Mutating a minibinder against a transcriptional regulator

Target sequence: MAQTKPLTKAEEEIMQALWQQGKAFIKDIVDTMPEPKPHYNTVSTIIKILCDKGFVGFETFGKANRYYPLVEKEAYTKKTMNQFVKKYFGGSFANMLSFFAQEKDISIQELENVLKEMRSANDKKAKK

Starting binder: SVAEQLRLTRRFHRLVDRGYEQKIARVEREARERGGDPALRQEVADLREMHDQLGRIFNLIEDLIAAQ

This is the structural model for those sequences.
């Protein structure tokens, strides 16, 4: 069974613009993109792909469409993280951490320290 | 706090980034030493794709924390 592919980098950039603006015409999307800005037609083509994938909806104003996200940023982020861990590490976050510890690519001590600090920050939030 | 959550998340992101960079560098060196071995070149390409995907995921997570 094929997994749903993640969005391409270009598709994600357009989604970022839409999540930031809420609703936007293609010109507005192009204006928010980093230099060198893509051509209008490039964004139009990618937007159509995003519409076909169910990520983007639109409403028509005369001769132009105003686009908006159908998939919330938080939902996309959770799904993408789960798919990444599933694809590369069998669904195990622990396997991902072990992957880096095996060759000493990261220090297990540094990793433990960061996780300990994160736990302490959560405990402070929970107190009172 | 949101600021502390963001700082710690960015620190974790950097640690994982360093791990990917070191692993990629090691496999690239081995590939060069073996005359550009196709299997090792493919492994480098796979590692770069994983690194790019995870970097984009961390960026999304950091944006969500910052928006709180």
């Amino acid at each position: 069974m094929a997994q749903t592919k993640p969005l391409t980098k270009a598709e994600e950039e357009i989604m970022q613009a839409l999540w930031q603006q809420g609703k936007a015409f293609i010109k507005d999307i192009v204006d928010t993109m980093p230099e060198p800005k893509p051509h209008y037609n490039t964004v139009s083509t990618i937007i159509k792909i995003l519409c076909d994938k169910g990520f983007v909806g639109f409403e028509t104003f005369g001769k132009a469409n105003r686009y908006y996200p159908l998939v919330e940023k938080e939902a996309y982020t959770k799904k993408t993280m789960n798919q990444f861990v599933k694809k590369y590490f069998g669904g195990s976050f622990a396997n991902m951490l072990s992957f880096f510890a095996q060759e000493k690519d990261i220090s297990i001590q540094e990793l433990e320290n960061v996780l300990k600090e994160m736990r302490s920050a959560n405990d402070k939030k929970a107190k009172k | 706090s949101v600021a502390e959550q963001l700082r710690l998340t960015r620190r974790f992101h950097r640690l994982v980034d360093r791990g990917y960079e070191q692993k990629i560098a090691r496999v690239e060196r081995e590939a060069r030493e073996r005359g550009g071995d196709p299997a090792l070149r493919q492994e480098v390409a796979d590692l770069r794709e994983m690194h790019d995907q995870l970097g984009r995921i961390f960026n999304l997570i950091e944006d969500l924390i910052a928006a709180q």

All structures and changes in binding described here come from computation, not experiment.

1. Q: Leu47Lys and Leu64Tyr alter the binder's second helix, where Leu47 touches target Phe99 and Leu64 lies against target Lys73, Glu74 and Thr77. Which is predicted to bind more tightly, this variant or the starting design, our first incumbent? A: The incumbent. The variant cannot be placed reliably on the target, so its contacts are unknown and neither mutation can be singled out.

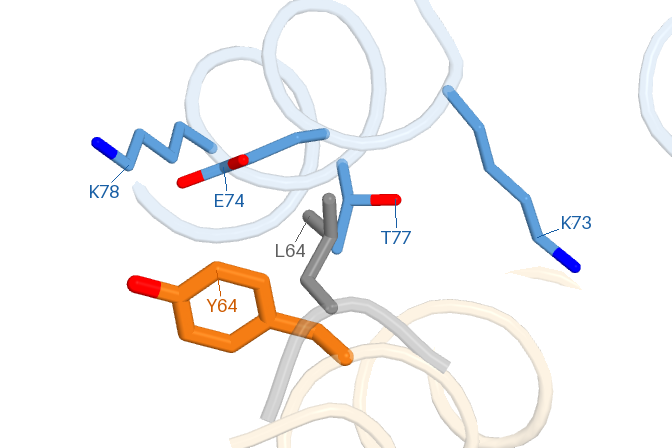
Leu64Tyr near target Lys73, Glu74 and Thr77, with the old side chain gray, the new one orange and target residues blue. Throughout, dashed lines are the polar contacts of just the one model drawn; the text goes by what most predictions agree on, which may be fewer bonds.

2. Q: Binder Glu49 grazes target Lys87 and Tyr88, while Met50 rests on target Tyr88 and Phe89. Does the Glu49Met, Met50Tyr variant bind more tightly than the incumbent in the prediction? A: No, less tightly. Again no trustworthy arrangement emerges. Tyrosine may be too bulky here, but the mutations are not tested separately.

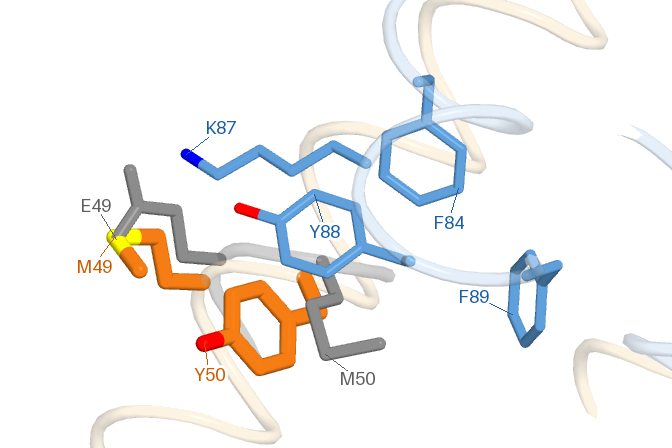
Met50Tyr and Glu49Met near target Lys87, Tyr88 and Phe89.

3. Q: If Met50Gln alone replaced that methionine beside target Tyr88 and Phe89, would the modelled complex be more or less stable? A: More stable, and this variant becomes the incumbent. Gln50 keeps only the Tyr88 contact, while binder Phe12 trades target Leu97 for Met96 and binder Gln22 reaches target Asp105. A slender polar side chain may let the helices settle better.

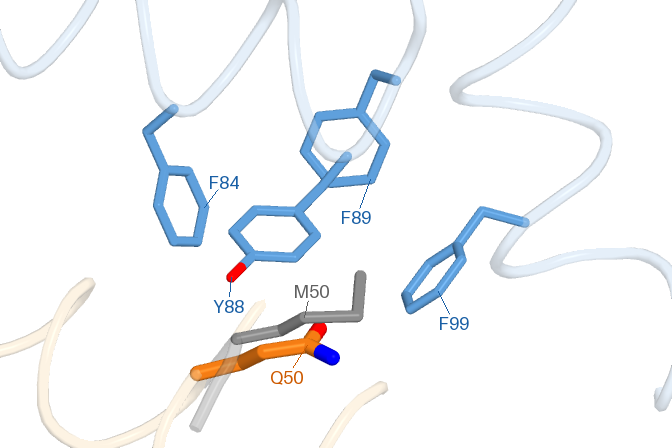
Met50Gln among target Phe84, Tyr88 and Phe89.

4. Q: Leu54Trp enlarges a second-helix residue that touches target Phe84. Which has the higher predicted affinity, variant or incumbent? A: The incumbent. Trp54 adds target Phe89 and Met96, but binder Arg26 loses target Glu103 and its salt bridge to Asp105. The large double ring may shift the binder at the expense of contacts elsewhere.

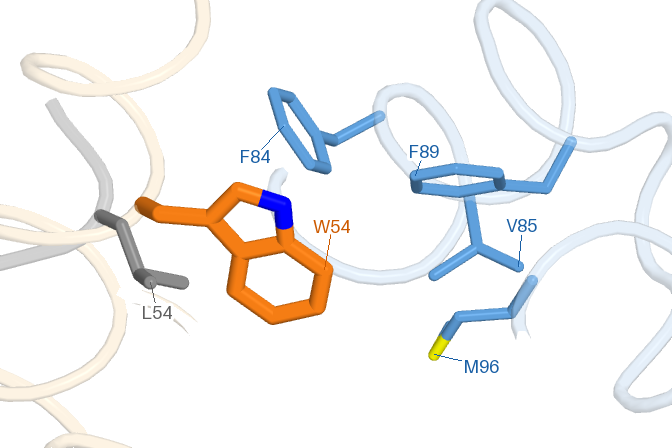
Leu54Trp with target Phe84, Phe89 and Met96.

5. Q: In the binder's first helix, Gln5 has no lasting partner, and Lys23 touches target Phe99 and forms a salt bridge with Asp105. Is the Gln5Arg, Lys23Arg variant expected to bind more tightly than the incumbent? A: Yes, and both mutations carry forward. Arg23 keeps those contacts, reaches target Glu103 and hydrogen-bonds to the Phe99 backbone. These additions may outweigh Arg5 sitting near the like charge of target Lys125, though neither mutation is isolated.

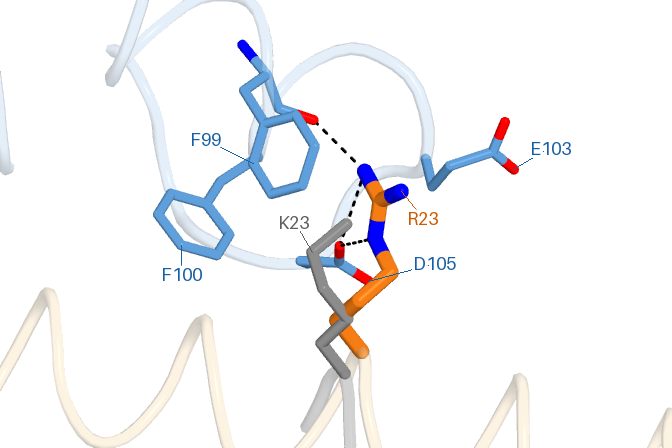
Lys23Arg with target Phe99, Glu103 and Asp105.

6. Q: Binder Arg23 engages target Phe99, Glu103 and Asp105, and Phe58 in the second helix leans on target Met81. With Arg23Tyr and Phe58Lys, would the computed complex be more or less stable? A: Far less stable. Tyr23 still touches Phe99 and Glu103 but lacks the salt bridge and backbone hydrogen bond, and Lys58 finds no regular partner. Losing a positive charge beside an acidic loop and losing a hydrophobic contact probably both hurt.

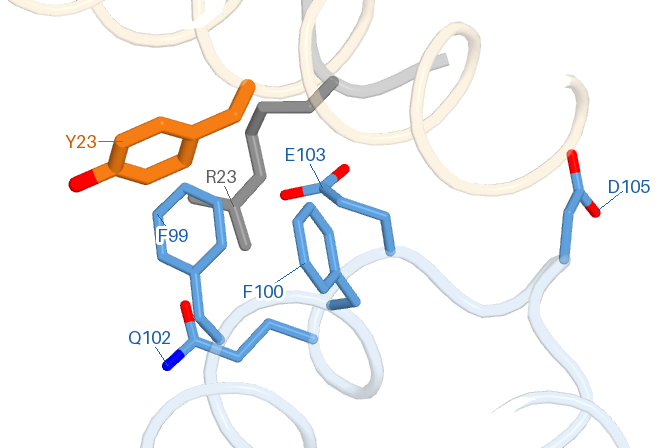
Arg23Tyr with target Phe99, Glu103 and Asp105.

7. Q: Tyr20Phe removes the hydroxyl from a first-helix ring that lies against target Phe100. Which is predicted to hold the target more tightly, variant or incumbent? A: The incumbent. Phe20 still meets Phe100, and binder Phe12 regains target Leu97, so the contacts do not explain the loss.

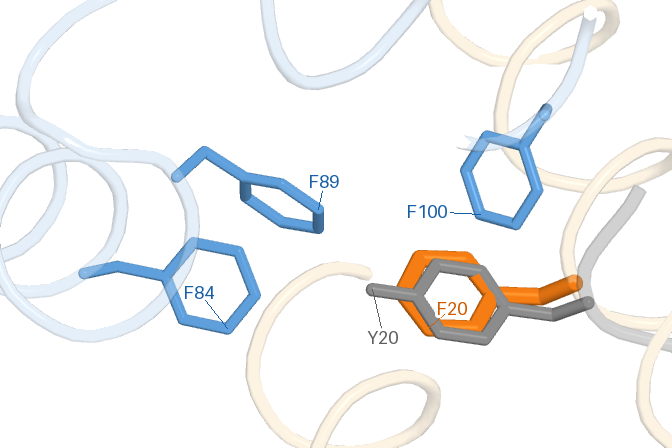
Tyr20Phe with target Phe84, Phe89 and Phe100.

8. Q: Binder Gln22, in the first helix, touches Asp105 in a target loop. Does the Gln22Leu variant bind more tightly than the incumbent in the model? A: Yes, and it takes over as incumbent. Leu22 spreads across target Glu103, Asp105 and Ile106, while binder Arg11 switches its salt bridge from target Glu117 to Glu110. Broader nonpolar packing plausibly offsets the salt bridge that binder Arg23 loses with Asp105.

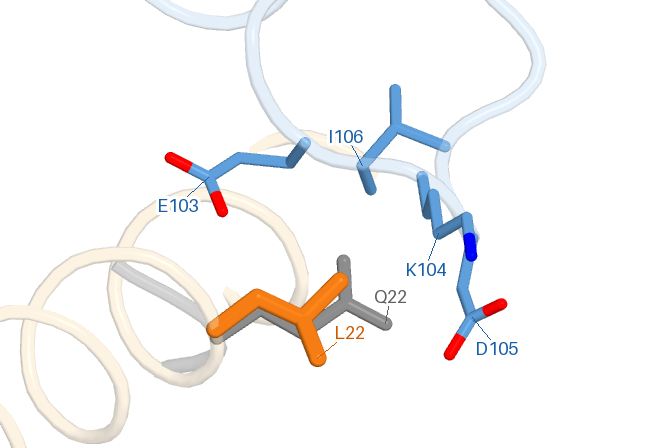
Gln22Leu beside target Glu103, Asp105 and Ile106.

9. Q: Binder Leu54 now contacts target Met81 and Phe84. If Leu54Lys went in, would the predicted complex be more or less stable? A: Much less stable. No dependable binding geometry is found. Burying a charge against these hydrophobic residues is the likely cost.

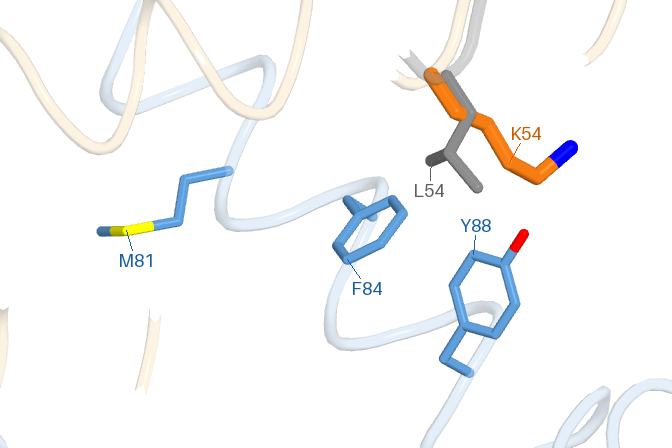
Leu54Lys near target Met81, Phe84 and Tyr88.

10. Q: Binder Arg23 now hydrogen-bonds to the backbone of target Phe99 and pairs with Glu103, while Leu54 touches target Met81 and Phe84. Which is predicted to bind more tightly, the Arg23Lys, Leu54Phe variant or the incumbent? A: The variant, which becomes the new incumbent. Lys23 keeps those interactions and adds a hydrogen bond to target Gln102. Phe54 lies against Phe84, binder Phe58 contacts target Met81 and Met118, and binder Arg5 hydrogen-bonds to target Asn122. A single ring may fit position 54 better than tryptophan or lysine, but the gain belongs to the pair.

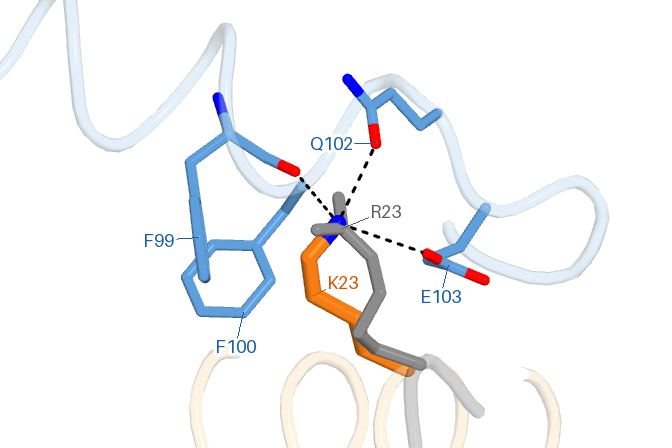
Arg23Lys with target Phe99, Gln102 and Glu103.

11. Q: Binder Arg18, in the first helix, has no persistent contact, and Tyr20 rests on target Phe100. Is the Arg18Gln, Tyr20Phe variant computed to bind more tightly than the incumbent? A: No, far less tightly. Gln18 only brushes target Asp105, and Phe20 adds target Phe99, but the binder's hydrogen bonds from Arg5 and Lys23 to target Asn122 and Gln102 disappear. Tyr20Phe was already unfavorable alone, and removing a positive charge near acidic target residues may compound that.

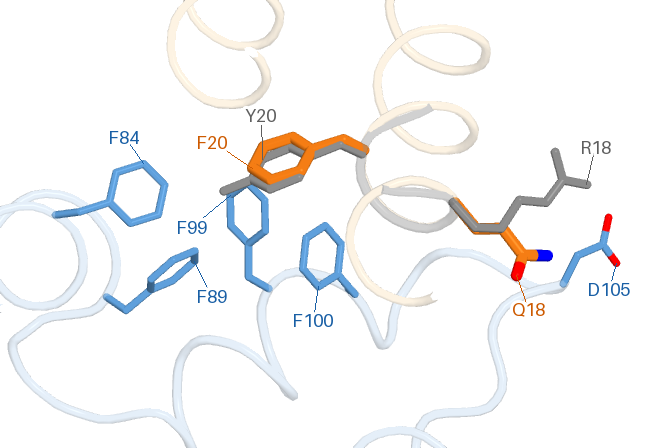
Tyr20Phe and Arg18Gln with target Phe99, Phe100 and Asp105.

12. Q: Binder Gln53, in the second helix, touches target Phe84. Would Gln53Met make the modelled complex more or less stable? A: It is about equally stable, so the incumbent stays. Met53 keeps Phe84 and adds target Pro6, suggesting that this position accepts either a polar or a nonpolar flexible chain.

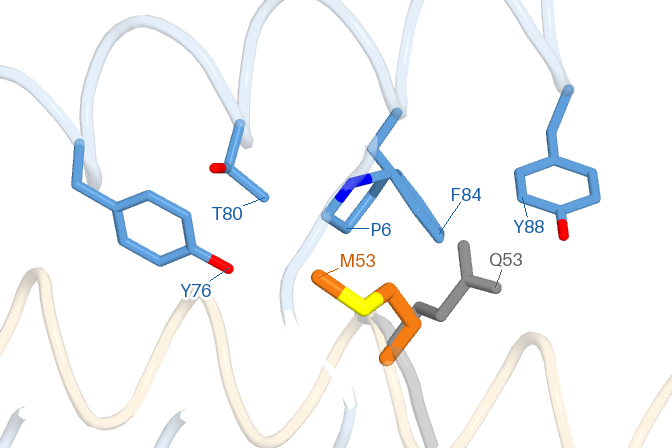
Gln53Met near target Pro6 and Phe84.

13. Q: In the binder's first helix, Leu15 contacts target Glu110, Leu111 and Val114, and Val16 contacts target Phe100. Which has the higher expected affinity, the Leu15Met, Val16Pro variant or the incumbent? A: The incumbent, by a wide margin. Met15 keeps Leu111 but exchanges its other partners for target Ile106. Pro16 still touches Phe100, though binder Tyr20 no longer does. Proline cannot donate a backbone hydrogen bond and probably distorts the helix, but Met15 may contribute too.

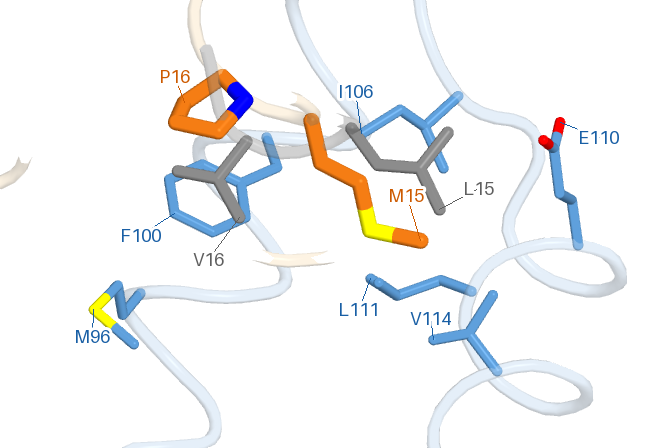
Leu15Met and Val16Pro with target Phe100, Ile106, Leu111 and Val114.

14. Q: Along the binder's second helix, Ile57 meets target Thr80, Met81 and Phe84, and Leu60 meets target Lys73, Tyr76 and Thr77. Is the Ile57Met, Leu60Gln variant predicted to bind more tightly than the incumbent? A: No, less tightly. Met57 retains its partners, whereas Gln60 gives up its packing for a hydrogen bond to target Glu12. That seems a poor trade, although the methionine could share the blame.

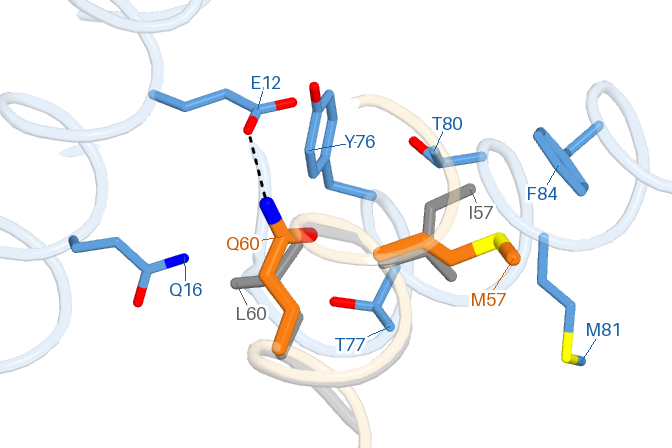
Leu60Gln and Ile57Met with target Glu12, Tyr76, Thr77 and Phe84.

15. Q: Binder Asp63, late in the second helix, forms a salt bridge with target Lys73. With Asp63Pro, would the computed complex be more or less stable? A: Far less stable. Pro63 hardly reaches Lys73, and binder Arg5, Thr9 and Phe58 lose target Ala121, Met118 and Met81, respectively. Beyond removing the charge pair, proline probably disturbs the helix.

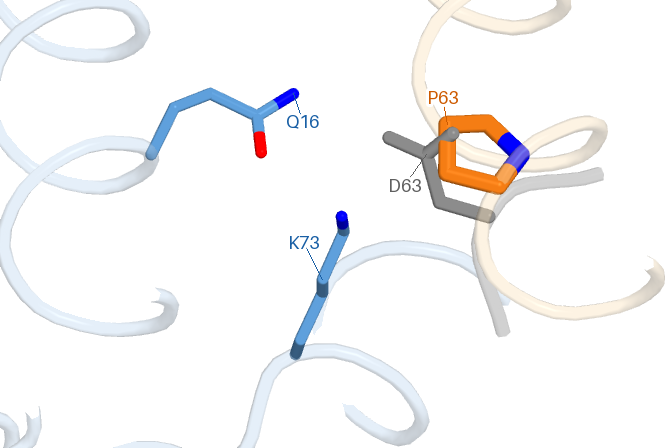
Asp63Pro near target Gln16 and Lys73.

16. Q: Binder Asp63 pairs with target Lys73, and Leu64 covers target Lys73, Glu74 and Thr77. Which is predicted to bind more tightly, the Asp63Ala, Leu64His variant or the incumbent? A: The incumbent. Ala63 only skims Lys73, His64 keeps just Glu74, and binder Leu60 loses target Thr77. Alanine suits a helix, so the lost salt bridge and thinner packing are the likelier causes.

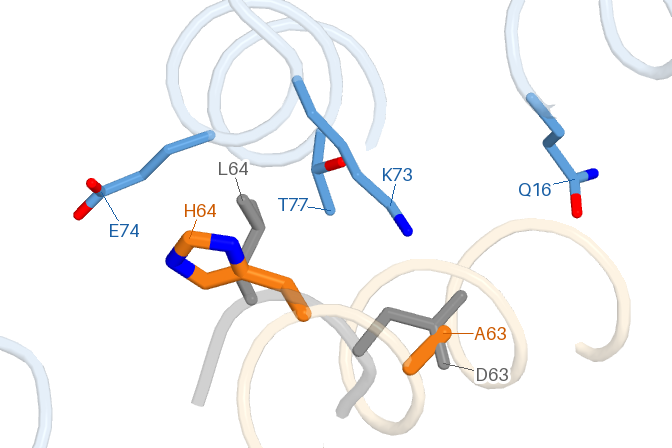
Leu64His and Asp63Ala with target Lys73, Glu74 and Thr77.

The best design is variant 10, predicted to bind far more tightly than the start. It carries Gln5Arg, Gln22Leu, Met50Gln and Leu54Phe, with position 23 back to lysine.

Final binder: SVAERLRLTRRFHRLVDRGYELKIARVEREARERGGDPALRQEVADLREQHDQFGRIFNLIEDLIAAQ

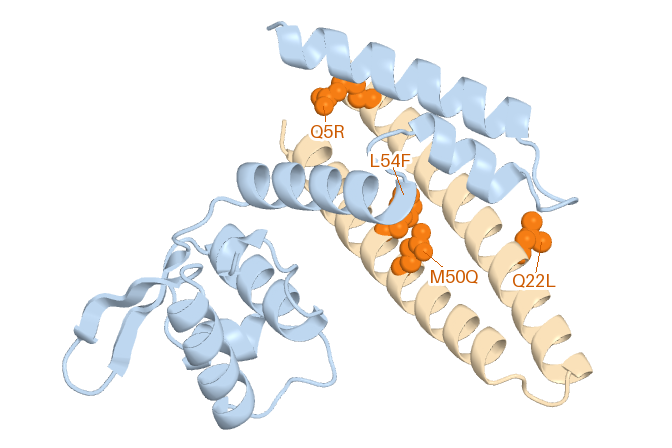
The whole final complex, with the target pale blue, the binder pale orange and side chains that differ from the start as orange spheres.

The predictions favor two unbroken helices with hydrophobic faces. On the binder's first helix, Leu8, Phe12 and Leu15 cover the target surface around Leu111, Val114 and Met118, while Val16 and Tyr20 meet target Phe100. On the second, Phe54, Ile57 and Phe58 cover target Met81 and Phe84, and Leu60 and Leu64 lie around target Thr77.

At the target's acidic loop, the models favor leucine at binder position 22 and lysine or arginine at 23. Glutamine suits position 50, and 53 accepts glutamine or methionine. Binder Arg11, Arg26, Arg56 and Asp63 supply opposite charges for target Glu110, Glu103, Glu12 and Lys73, respectively.

The predictions disfavor helical prolines, lysine or tryptophan at binder position 54, and phenylalanine at 20. Charged or polar replacements at 47, 58, 60 and 64 also look unpromising, though each appears only alongside another mutation.